# Design review: an antibody Fv against a DUF2087 protein

The starting design was an antibody Fv bound, in the model, to a DUF2087 domain-containing protein from a Bacillota bacterium. Nothing was assayed, so all structures and effects on binding are computed predictions.

Target: MMDLLRQELKDYMDSEDRLLVWPCGRRYRDLALEYIASKFETGRSYTLQEVNAIINRFHSFDQAAMLRSELFENGLLDCTSDGSEYWKVGP

Starting design: VH: EVKLEESGGGLVQPGGSMKLSCVASGFTINIYWMNWVRQSPEKGLEWVAEIDPLLYRTGTHYAESVKGRFTISRDDSKSSVYLQMNNLRPEDTGIYYCTRTSLSEGTYWGQGTLVTVSA VL: DIVLTQSPASLAVSLGQRATISCRASESLNDGVKNLLNWFQQKPGQPPKLLIYSATNLASGVPARFSGSGSGTDFSLNIHPMEEDDIAMYFCQQDFALPETFGGGTKLEIK

Predicted complex (target, then binder):
């Protein structure tokens, strides 16, 4: 699974598996979000700081807050109403 | 060999319903974007609906002209994609193609099935 | 919706000469890395067939006499040398944003 995501995103990534750009096209944007979501463990709770740290390890354009918002809006992460706890949406 | 075979088209009266089927062979449908695209002399090629790969939980998408009337679905065990069409209108008339899209190979088209909506 | 305008609507080209078909998009199709514009060929009674994806990439099994160029909003399909087998309709299509949209088509004929 990760090898397929990396292969399809390779023109958008550096040699350290970080996204170099936020794709503006709809299909590559969805793929990039799935790639970042794949770095989160199912069944684990994260603080806001932990979420941003993971996102920052896998992209290089300094947009962790935007990517976190996109992950939430696309149903890949969820959080409590006060933002104190995040988790990966199943499966 | 990759194949997409559409069926279920025919003549239907306005307000009626029809279900189109697309049977795929030679590939696993749940890792591709699967679509319905229709073609008519009046409107040319017009995208209708998309169901996303299983790994992308973004779901289904519809053209504005068909929202609330059409439903795309997938049955992976039958290698099939469906389009349920309700409350059909004369402007829904056309050849309906099933398509498969991937980022590395582009889009493959089936042969199409004719839908005619006429009193 | 992103509008794709093809020109010309009809084109007649002598065997062995170059055919050039243009597609203009109402918005940029550049996603930061690629231009998300595809070209399809459709012969009478057949479904569309992919020729070019991402503006410049030749699809598998398509003859090298087909090529695509352009970026942003302006794109071209070139056929050189023109052969009888190339008589068809040609469409551009974008998959940058929903809804996917298609150009109106260009009919290519032998002069």
């Amino acid at each position: 699974m990760m090898d397929l995501l990396r292969q399809e995103l390779k023109d958008y990534m550096d040699s350290e598996d970080r996204l170099l750009v936020w794709p503006c096209g709809r299909r590559y944007r969805d793929l990039a979000l799935e790639y970042i979501a794949s770095k989160f463990e199912t069944g684990r709770s994260y603080t806001l700081q932990e979420v941003n740290a993971i996102i920052n390890r896998f992209h290089s354009f300094d947009q962790a807050a935007m990517l976190r918002s996109e992950l939430f809006e696309n149903g890949l992460l969820d959080c409590t109403s006060d933002g104190s706890e995040y988790w990966k949406v199943g499966p | 060999e990759v194949k997409l075979e559409e069926s279920g088209g025919g003549l239907v009266q306005p307000g009626g319903s029809m279900k189109l089927s697309c049977v795929a062979s030679g590939f696993t449908i749940n890792i591709y974007w699967m679509n319905w695209v229709r073609q008519s002399p009046e409107k040319g090629l017009e995208w209708v609906a998309e169901i996303d790969p299983l790994l992308y939980r973004t779901g289904t998408h519809y053209a504005e002209s068909v929202k609330g009337r059409f439903t795309i679905s997938r049955d992976d065990s039958k290698s099939s994609v469906y389009l349920q069409m309700n409350n059909l209108r004369p402007e829904d008339t056309g050849i309906y193609y099933c398509t498969r899209t991937s980022l590395s190979e582009g889009t493959y088209w089936g042969q199409g099935t004719l839908v005619t909506v006429s009193a | 919706d992103i509008v794709l305008t093809q020109s010309p609507a009809s084109l007649a080209v002598s065997l062995g000469q170059r055919a050039t078909i243009s597609c203009r998009a109402s918005e940029s199709l550049n996603d930061g890395v690629k231009n998300l514009l595809n070209w399809f060929q459709q012969k009478p009674g057949q479904p569309p067939k992919l020729l070019i994806y991402s503006a410049t990439n030749l699809a598998s099994g398509v003859p090298a006499r087909f090529s695509g160029s352009g970026s942003g909003t302006d794109f071209s399909l070139n056929i050189h040398p023109m052969e009888e087998d190339d008589i068809a309709m040609y469409f551009c299509q974008q998959d940058f944003a929903l809804p996917e949209t298609f150009g109106g088509g260009t009919k290519l004929e032998i002069k």

Numbering is sequential along each chain. Binder residues are labelled HC (heavy chain) or LC (light chain), and unlabelled residues belong to the target.

The Fv sat around R26 and R27. HC E50 and LC E100 formed salt bridges with both arginines, and LC D95 with R27. On one side, CDR-H2 reached M1, L5, L31 and E34. On the other, CDR-L1 met D11, Y12, C24 and Y28. Each step was made from the best design so far, the baseline, and compared with it.

## Step 1: HC I to Y at position 29 and W to Y at 33

HC I29 had no steady contact, while HC W33 lay against R27. What the pair produced in the model was tighter binding, and both changes entered the baseline.

HC Y33 still packed on R27, and HC Y29 grazed M1 and L4. CDR-H2 also shifted, with HC L54 and L55 engaging E34 and HC Y56 trading L31 for A37. The smaller ring may have let that loop settle, though neither change was tried alone.

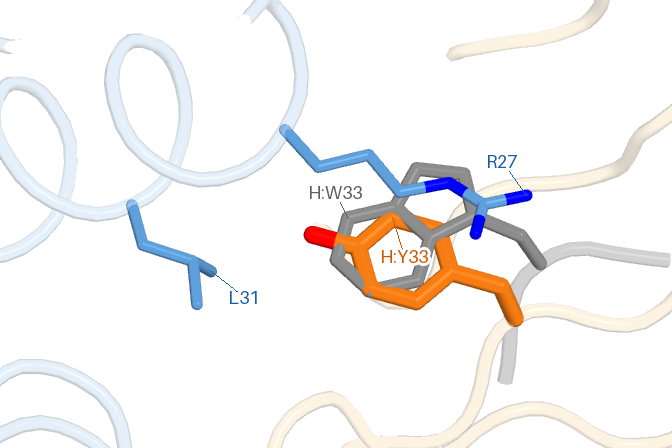
HC W to Y at position 33 near R27 and L31, with the old side chain gray, the new one orange and target residues blue. Dashes in these pictures mark polar contacts in a single prediction; a bond that most other predictions lack is treated as absent in the text.

## Step 2: LC E to D at position 100

LC E100 paired with R26 and R27. In this model, shortening it appeared to leave the Fv no better or worse at binding, and the baseline stood.

LC D100 kept both salt bridges, suggesting that either acid could reach the flexible arginines.

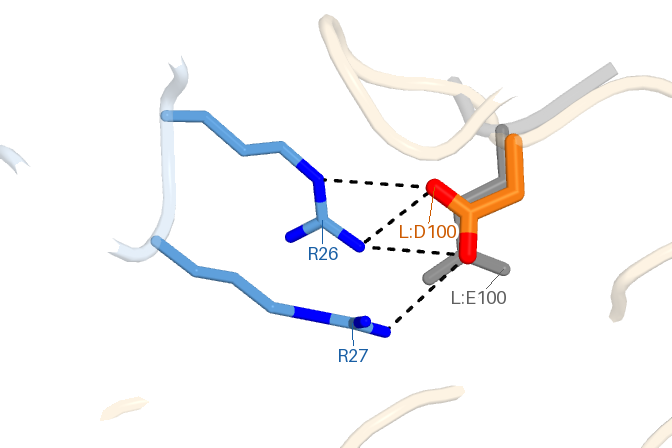
LC E to D at position 100, with R26 and R27.

## Step 3: HC L to N at position 54 and S to D at 102; LC F to Y at 96 and L to N at 98

HC L54 rested on E34, and HC S102 brushed E8. LC F96 covered C24 and G25 and made a backbone hydrogen bond with R26, against which LC L98 packed. Once these changes were made, the predicted interaction was severely undermined, and they were dropped.

Both asparagines gave up the leucines' packing, HC D102 put negative charge near E8, and the LC Y96 backbone bond moved to G25. Lost packing and charge repulsion probably both contributed.

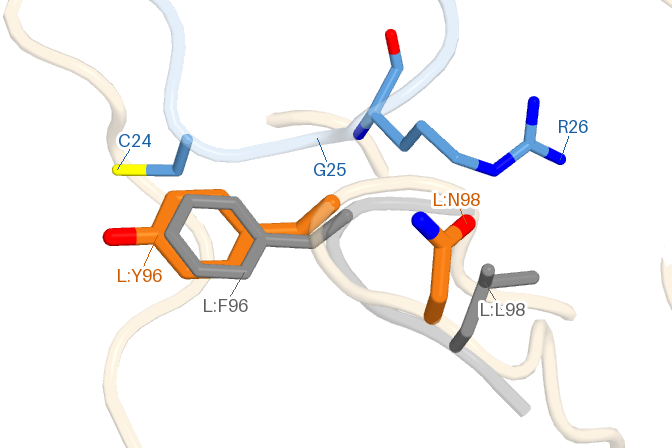
LC F to Y at position 96 and L to N at 98 near C24, G25 and R26, with the old binder overlaid on the new pose.

## Step 4: HC Y to Q at position 29, N to E at 35, R to Y at 57 and T to Y at 101

HC Y29 grazed M1 and L4, and HC N35 and T101 grazed R27. HC R57 formed salt bridges with D30 and E34, hydrogen-bonded to N74 and touched L76. What this set produced was far weaker predicted binding, so it was discarded.

HC E35 gained a salt bridge with R27 and HC Y101 packed there, but HC Q29 and Y57 held nothing steadily. Removing the arginine from an acidic patch was the likeliest cost.

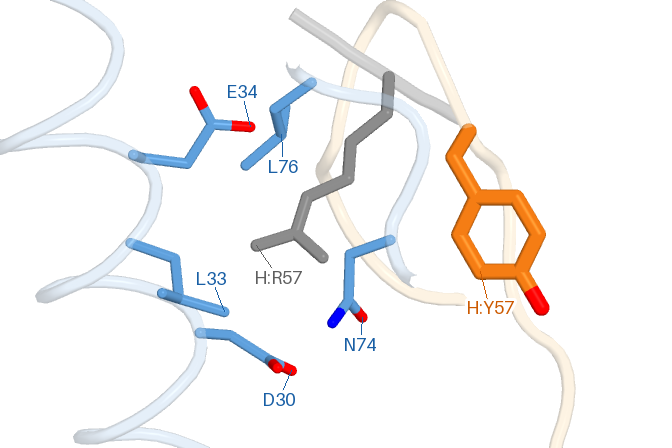
HC R to Y at position 57, with D30, L33, E34, N74 and L76.

## Step 5: HC N to F at position 30; LC L to M at 36

HC N30 skimmed L4, and LC L36 packed against Y28. In this model, the pair appeared to leave the Fv worse at binding and was not kept.

HC F30 reached M1, and LC M36 stayed on Y28. The contacts did not explain the decline.

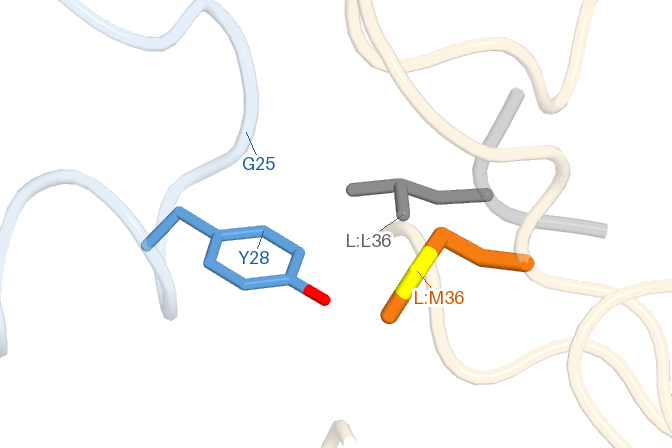
LC L to M at position 36, with G25 and Y28.

## Step 6: HC L to R at position 54, L to F at 55 and S to D at 102; LC S to R at 54

HC L54 and L55 engaged E34, the latter also touching M1. HC S102 brushed E8, and LC S54 had no steady partner. Once all four were replaced, the modelled interaction was badly undermined, and the baseline remained.

No reliable pose emerged, so new contacts could not be read. Crowding near E34 or repulsion from E8 were only possibilities.

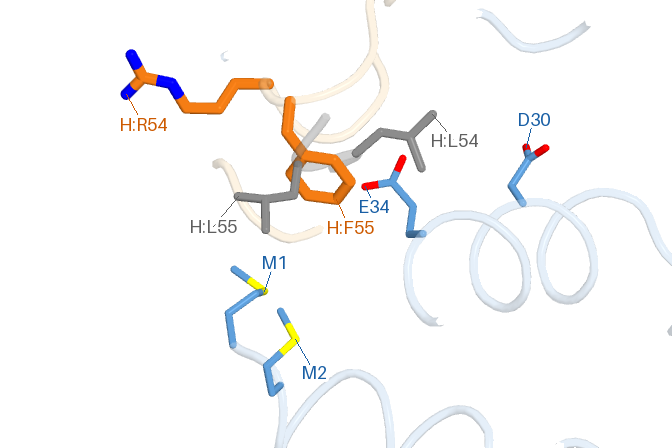
HC L to R at position 54 and L to F at 55, overlaid on the earlier pose near M1, M2, D30 and E34.

## Step 7: HC P to N at position 53 and L to P at 55; LC V to N at 33 and E to D at 100

HC P53 had no steady contact, while HC L55 touched M1 and hydrogen-bonded through its backbone to E34. LC V33 lay on D11 and Y12, and LC E100 paired with both arginines. What these changes produced was tighter predicted binding, and all four joined the baseline.

HC P55 packed against M1, L5 and E34, while HC N53 stayed clear of the target. LC N33 kept only Y12, and LC D100 retained its salt bridges. Moving the proline may have fitted CDR-H2 better to the helices, but only the LC 100 change, neutral earlier, had been isolated.

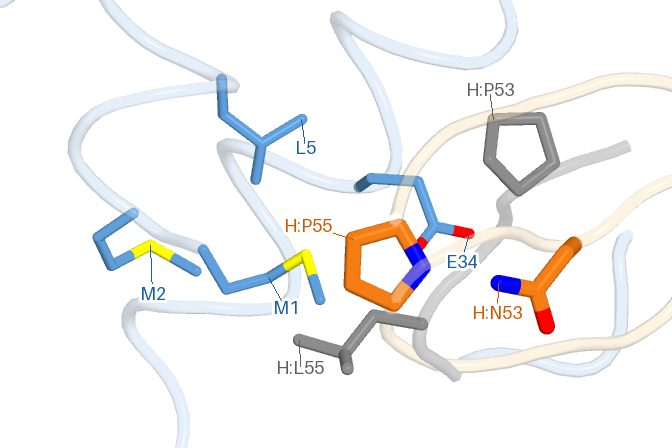
HC P to N at position 53 and L to P at 55, with M1, M2, L5 and E34.

## Step 8: LC G to V at position 32

LC G32 made no steady contact. In this model, valine appeared to leave the Fv better at binding, and it was carried forward.

LC V32 packed on Y12, and LC N33 moved from Y12 to D11. As a lone change, valine earned the credit, probably by giving the aromatic ring a nonpolar neighbour where there had been no side chain.

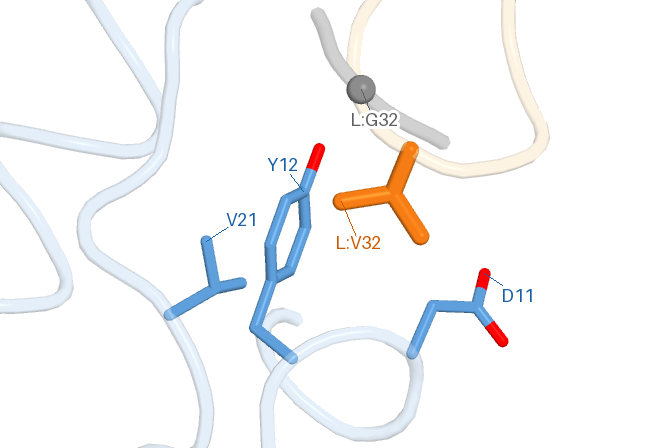
LC G to V at position 32, with D11, Y12 and V21.

## Step 9: HC Y to L at position 33; LC L to T at 36, L to I at 98 and D to N at 100

HC Y33 packed on R27, LC L36 on Y28 and LC L98 on R26, while LC D100 paired with both arginines. Once these changes were made, the predicted interaction was undermined, and none was retained.

HC L33 and LC I98 kept their partners, but LC T36 lost Y28. LC N100 formed no salt bridges, and HC E50 lost its bridge to R27. Poorer charge pairing was a plausible cause.

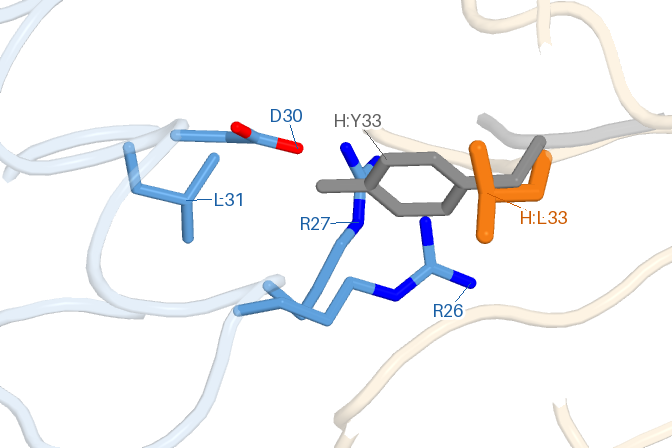
HC Y to L at position 33, with R26, R27, D30 and L31.

## Step 10: HC D to G at position 52 and L to N at 103; LC D to N at 31 and F to L at 96

HC D52 sat near the like-charged D30, and HC L103 packed on Y28 and L31. LC D31 hydrogen-bonded to Y12, C24 and G25, and LC F96 covered the latter two. What the set produced in the model was much weaker binding, and it was rejected.

HC G52 made no steady contact, and LC N31 kept the hydrogen bonds. HC N103 bonded to E8 but lost L31, and LC L96 lost G25. Reduced nonpolar packing may have contributed.

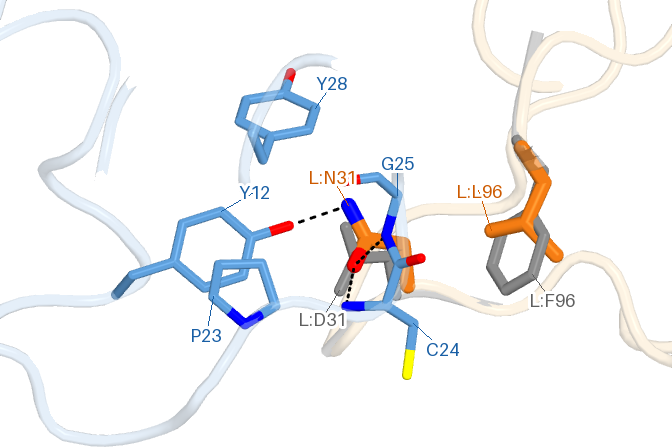
LC D to N at position 31 and F to L at 96, with Y12, P23, C24, G25 and Y28.

## Step 11: HC Y to D at position 33, E to W at 50 and P to K at 55; LC F to L at 96

HC Y33 lay on R27, HC E50 paired with both arginines, HC P55 touched M1, L5 and E34, and LC F96 covered C24 and G25. In this model, the changes appeared to leave the Fv far worse at binding and were dropped.

The variant had no trustworthy pose. Putting bulky tryptophan in place of a central acid was one suspect among four.

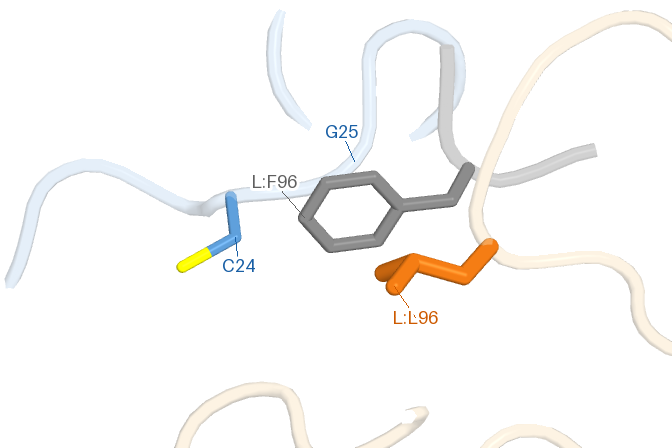
LC F to L at position 96, with C24 and G25.

## Step 12: HC D to N at position 52

HC D52 lay close to D30, both negatively charged. Once it became asparagine, the predicted interaction stayed about level with the baseline, which stood.

HC N52 made no steady contact. HC Y33 gained a hydrogen bond to D30, while HC R57 lost its salt bridge there. Any relief of repulsion was apparently small or offset.

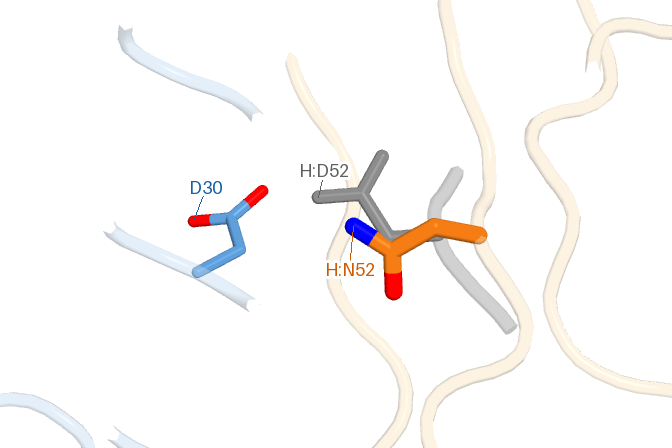
HC D to N at position 52, with D30.

## Step 13: HC L to D at position 54; LC L to Q at 98

HC L54 rested on E34, and LC L98 on R26. What the pair produced was far weaker predicted binding, and both leucines stayed.

The model could not place this variant confidently. An acid near D30 and E34 could have been repelled, and both changes removed nonpolar surface.

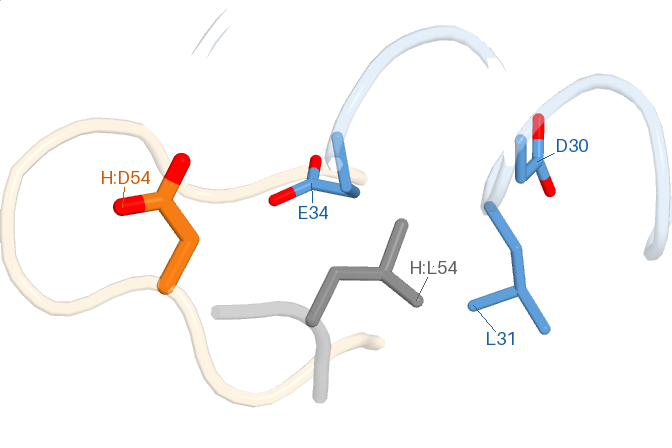
HC L to D at position 54, overlaid on the earlier pose near D30, L31 and E34.

## Step 14: HC S to G at position 102

HC S102 had no steady contact by this point. In this model, glycine appeared to leave binding about the same and was not adopted.

HC G102 only skimmed E8, suggesting that the serine side chain contributed little.

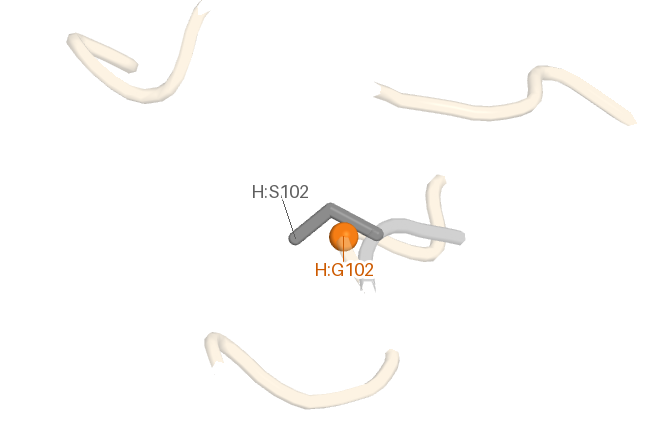
HC S to G at position 102, with no target residue close enough to draw.

## Step 15: HC Y to R at position 33; LC F to Y at 96

HC Y33 packed on R27, while LC F96 covered C24 and G25 and bonded to the R26 backbone. Once both were changed, the modelled interaction was sharply undermined, and the pair was discarded.

HC R33 put positive charge against R27, and LC Y96 bonded to C24 instead of R26. Salt bridges from LC D95 to R27 and LC D100 to R26 disappeared. The added arginine probably disturbed the charge network, though the tyrosine may have shared the blame.

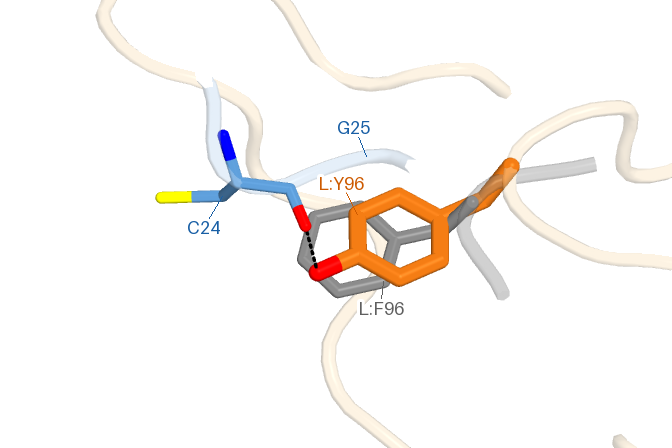
LC F to Y at position 96, with C24 and G25.

## Step 16: LC N to S at position 33, D to T at 95, L to P at 98 and D to G at 100

LC N33 touched D11 and LC L98 touched R26. LC D95 paired with R27, and LC D100 with both arginines. What these changes produced was weaker predicted binding, so the baseline held.

LC S33 hydrogen-bonded to D11, and LC P98 packed on both arginines, but LC T95 and G100 merely brushed R27. The new contacts seemingly could not replace two acids.

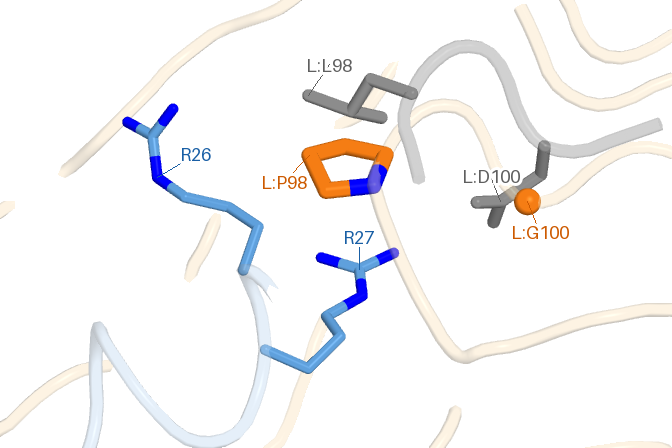
LC L to P at position 98 and D to G at 100 near R26 and R27, with the old binder overlaid on the new pose.

## Step 17: HC L to F at position 54; LC N to P at 33

HC L54 rested on E34, and LC N33 on D11. In this model, the pair appeared to leave the Fv much worse at binding and was not kept.

HC F54 spread across D30, L31 and E34, and LC P33 stayed on D11. However, HC Y56 lost A37 and LC V32 lost Y12. The larger ring or the rigid proline may have displaced its neighbours.

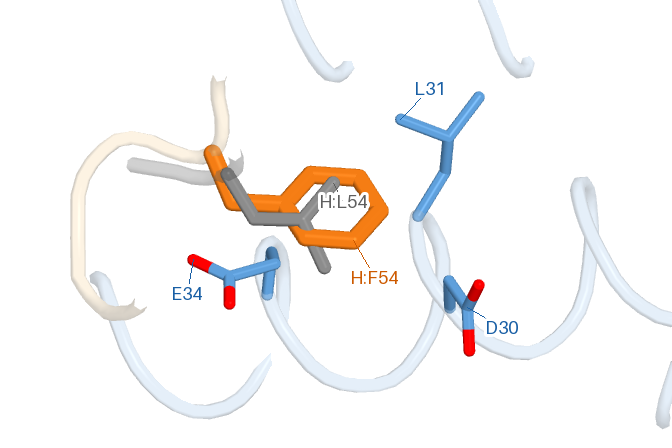
HC L to F at position 54, with D30, L31 and E34.

## The final design

The best design came from step 8 and carried the changes from steps 1, 7 and 8. It was predicted to bind far better than the start, with a confidently modelled interface.

Final design: VH: EVKLEESGGGLVQPGGSMKLSCVASGFTYNIYYMNWVRQSPEKGLEWVAEIDNLPYRTGTHYAESVKGRFTISRDDSKSSVYLQMNNLRPEDTGIYYCTRTSLSEGTYWGQGTLVTVSA VL: DIVLTQSPASLAVSLGQRATISCRASESLNDVNKNLLNWFQQKPGQPPKLLIYSATNLASGVPARFSGSGSGTDFSLNIHPMEEDDIAMYFCQQDFALPDTFGGGTKLEIK

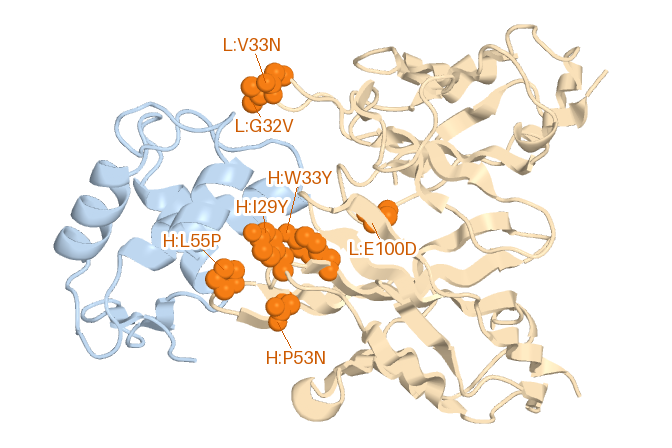
The final complex, with the target pale blue, the binder pale orange and side chains that differ from the start as orange spheres.

## What the target wanted

The predictions favored acids around R26 and R27, at HC 50, LC 95 and LC 100, where either D or E served. Beside them, they favored tyrosine at HC 33, phenylalanine at LC 96 and leucine at LC 98.

On the helical side, the preferred arrangement had HC R57 facing D30 and E34, HC L54 and Y56 on E34, and HC P55 on M1 and L5. Leucines at HC 103 and LC 36 covered Y28. Near Y12, LC D31 supplied hydrogen bonds, and a small nonpolar side chain at LC 32 gave the one predicted gain traced to a single change.

The predictions argued against stripping acids from the arginine site, adding positive charge beside R27, putting acids near E8 or E34, and replacing HC L54, HC R57 or LC F96. Those changes always came in groups, so each warning remained an inference.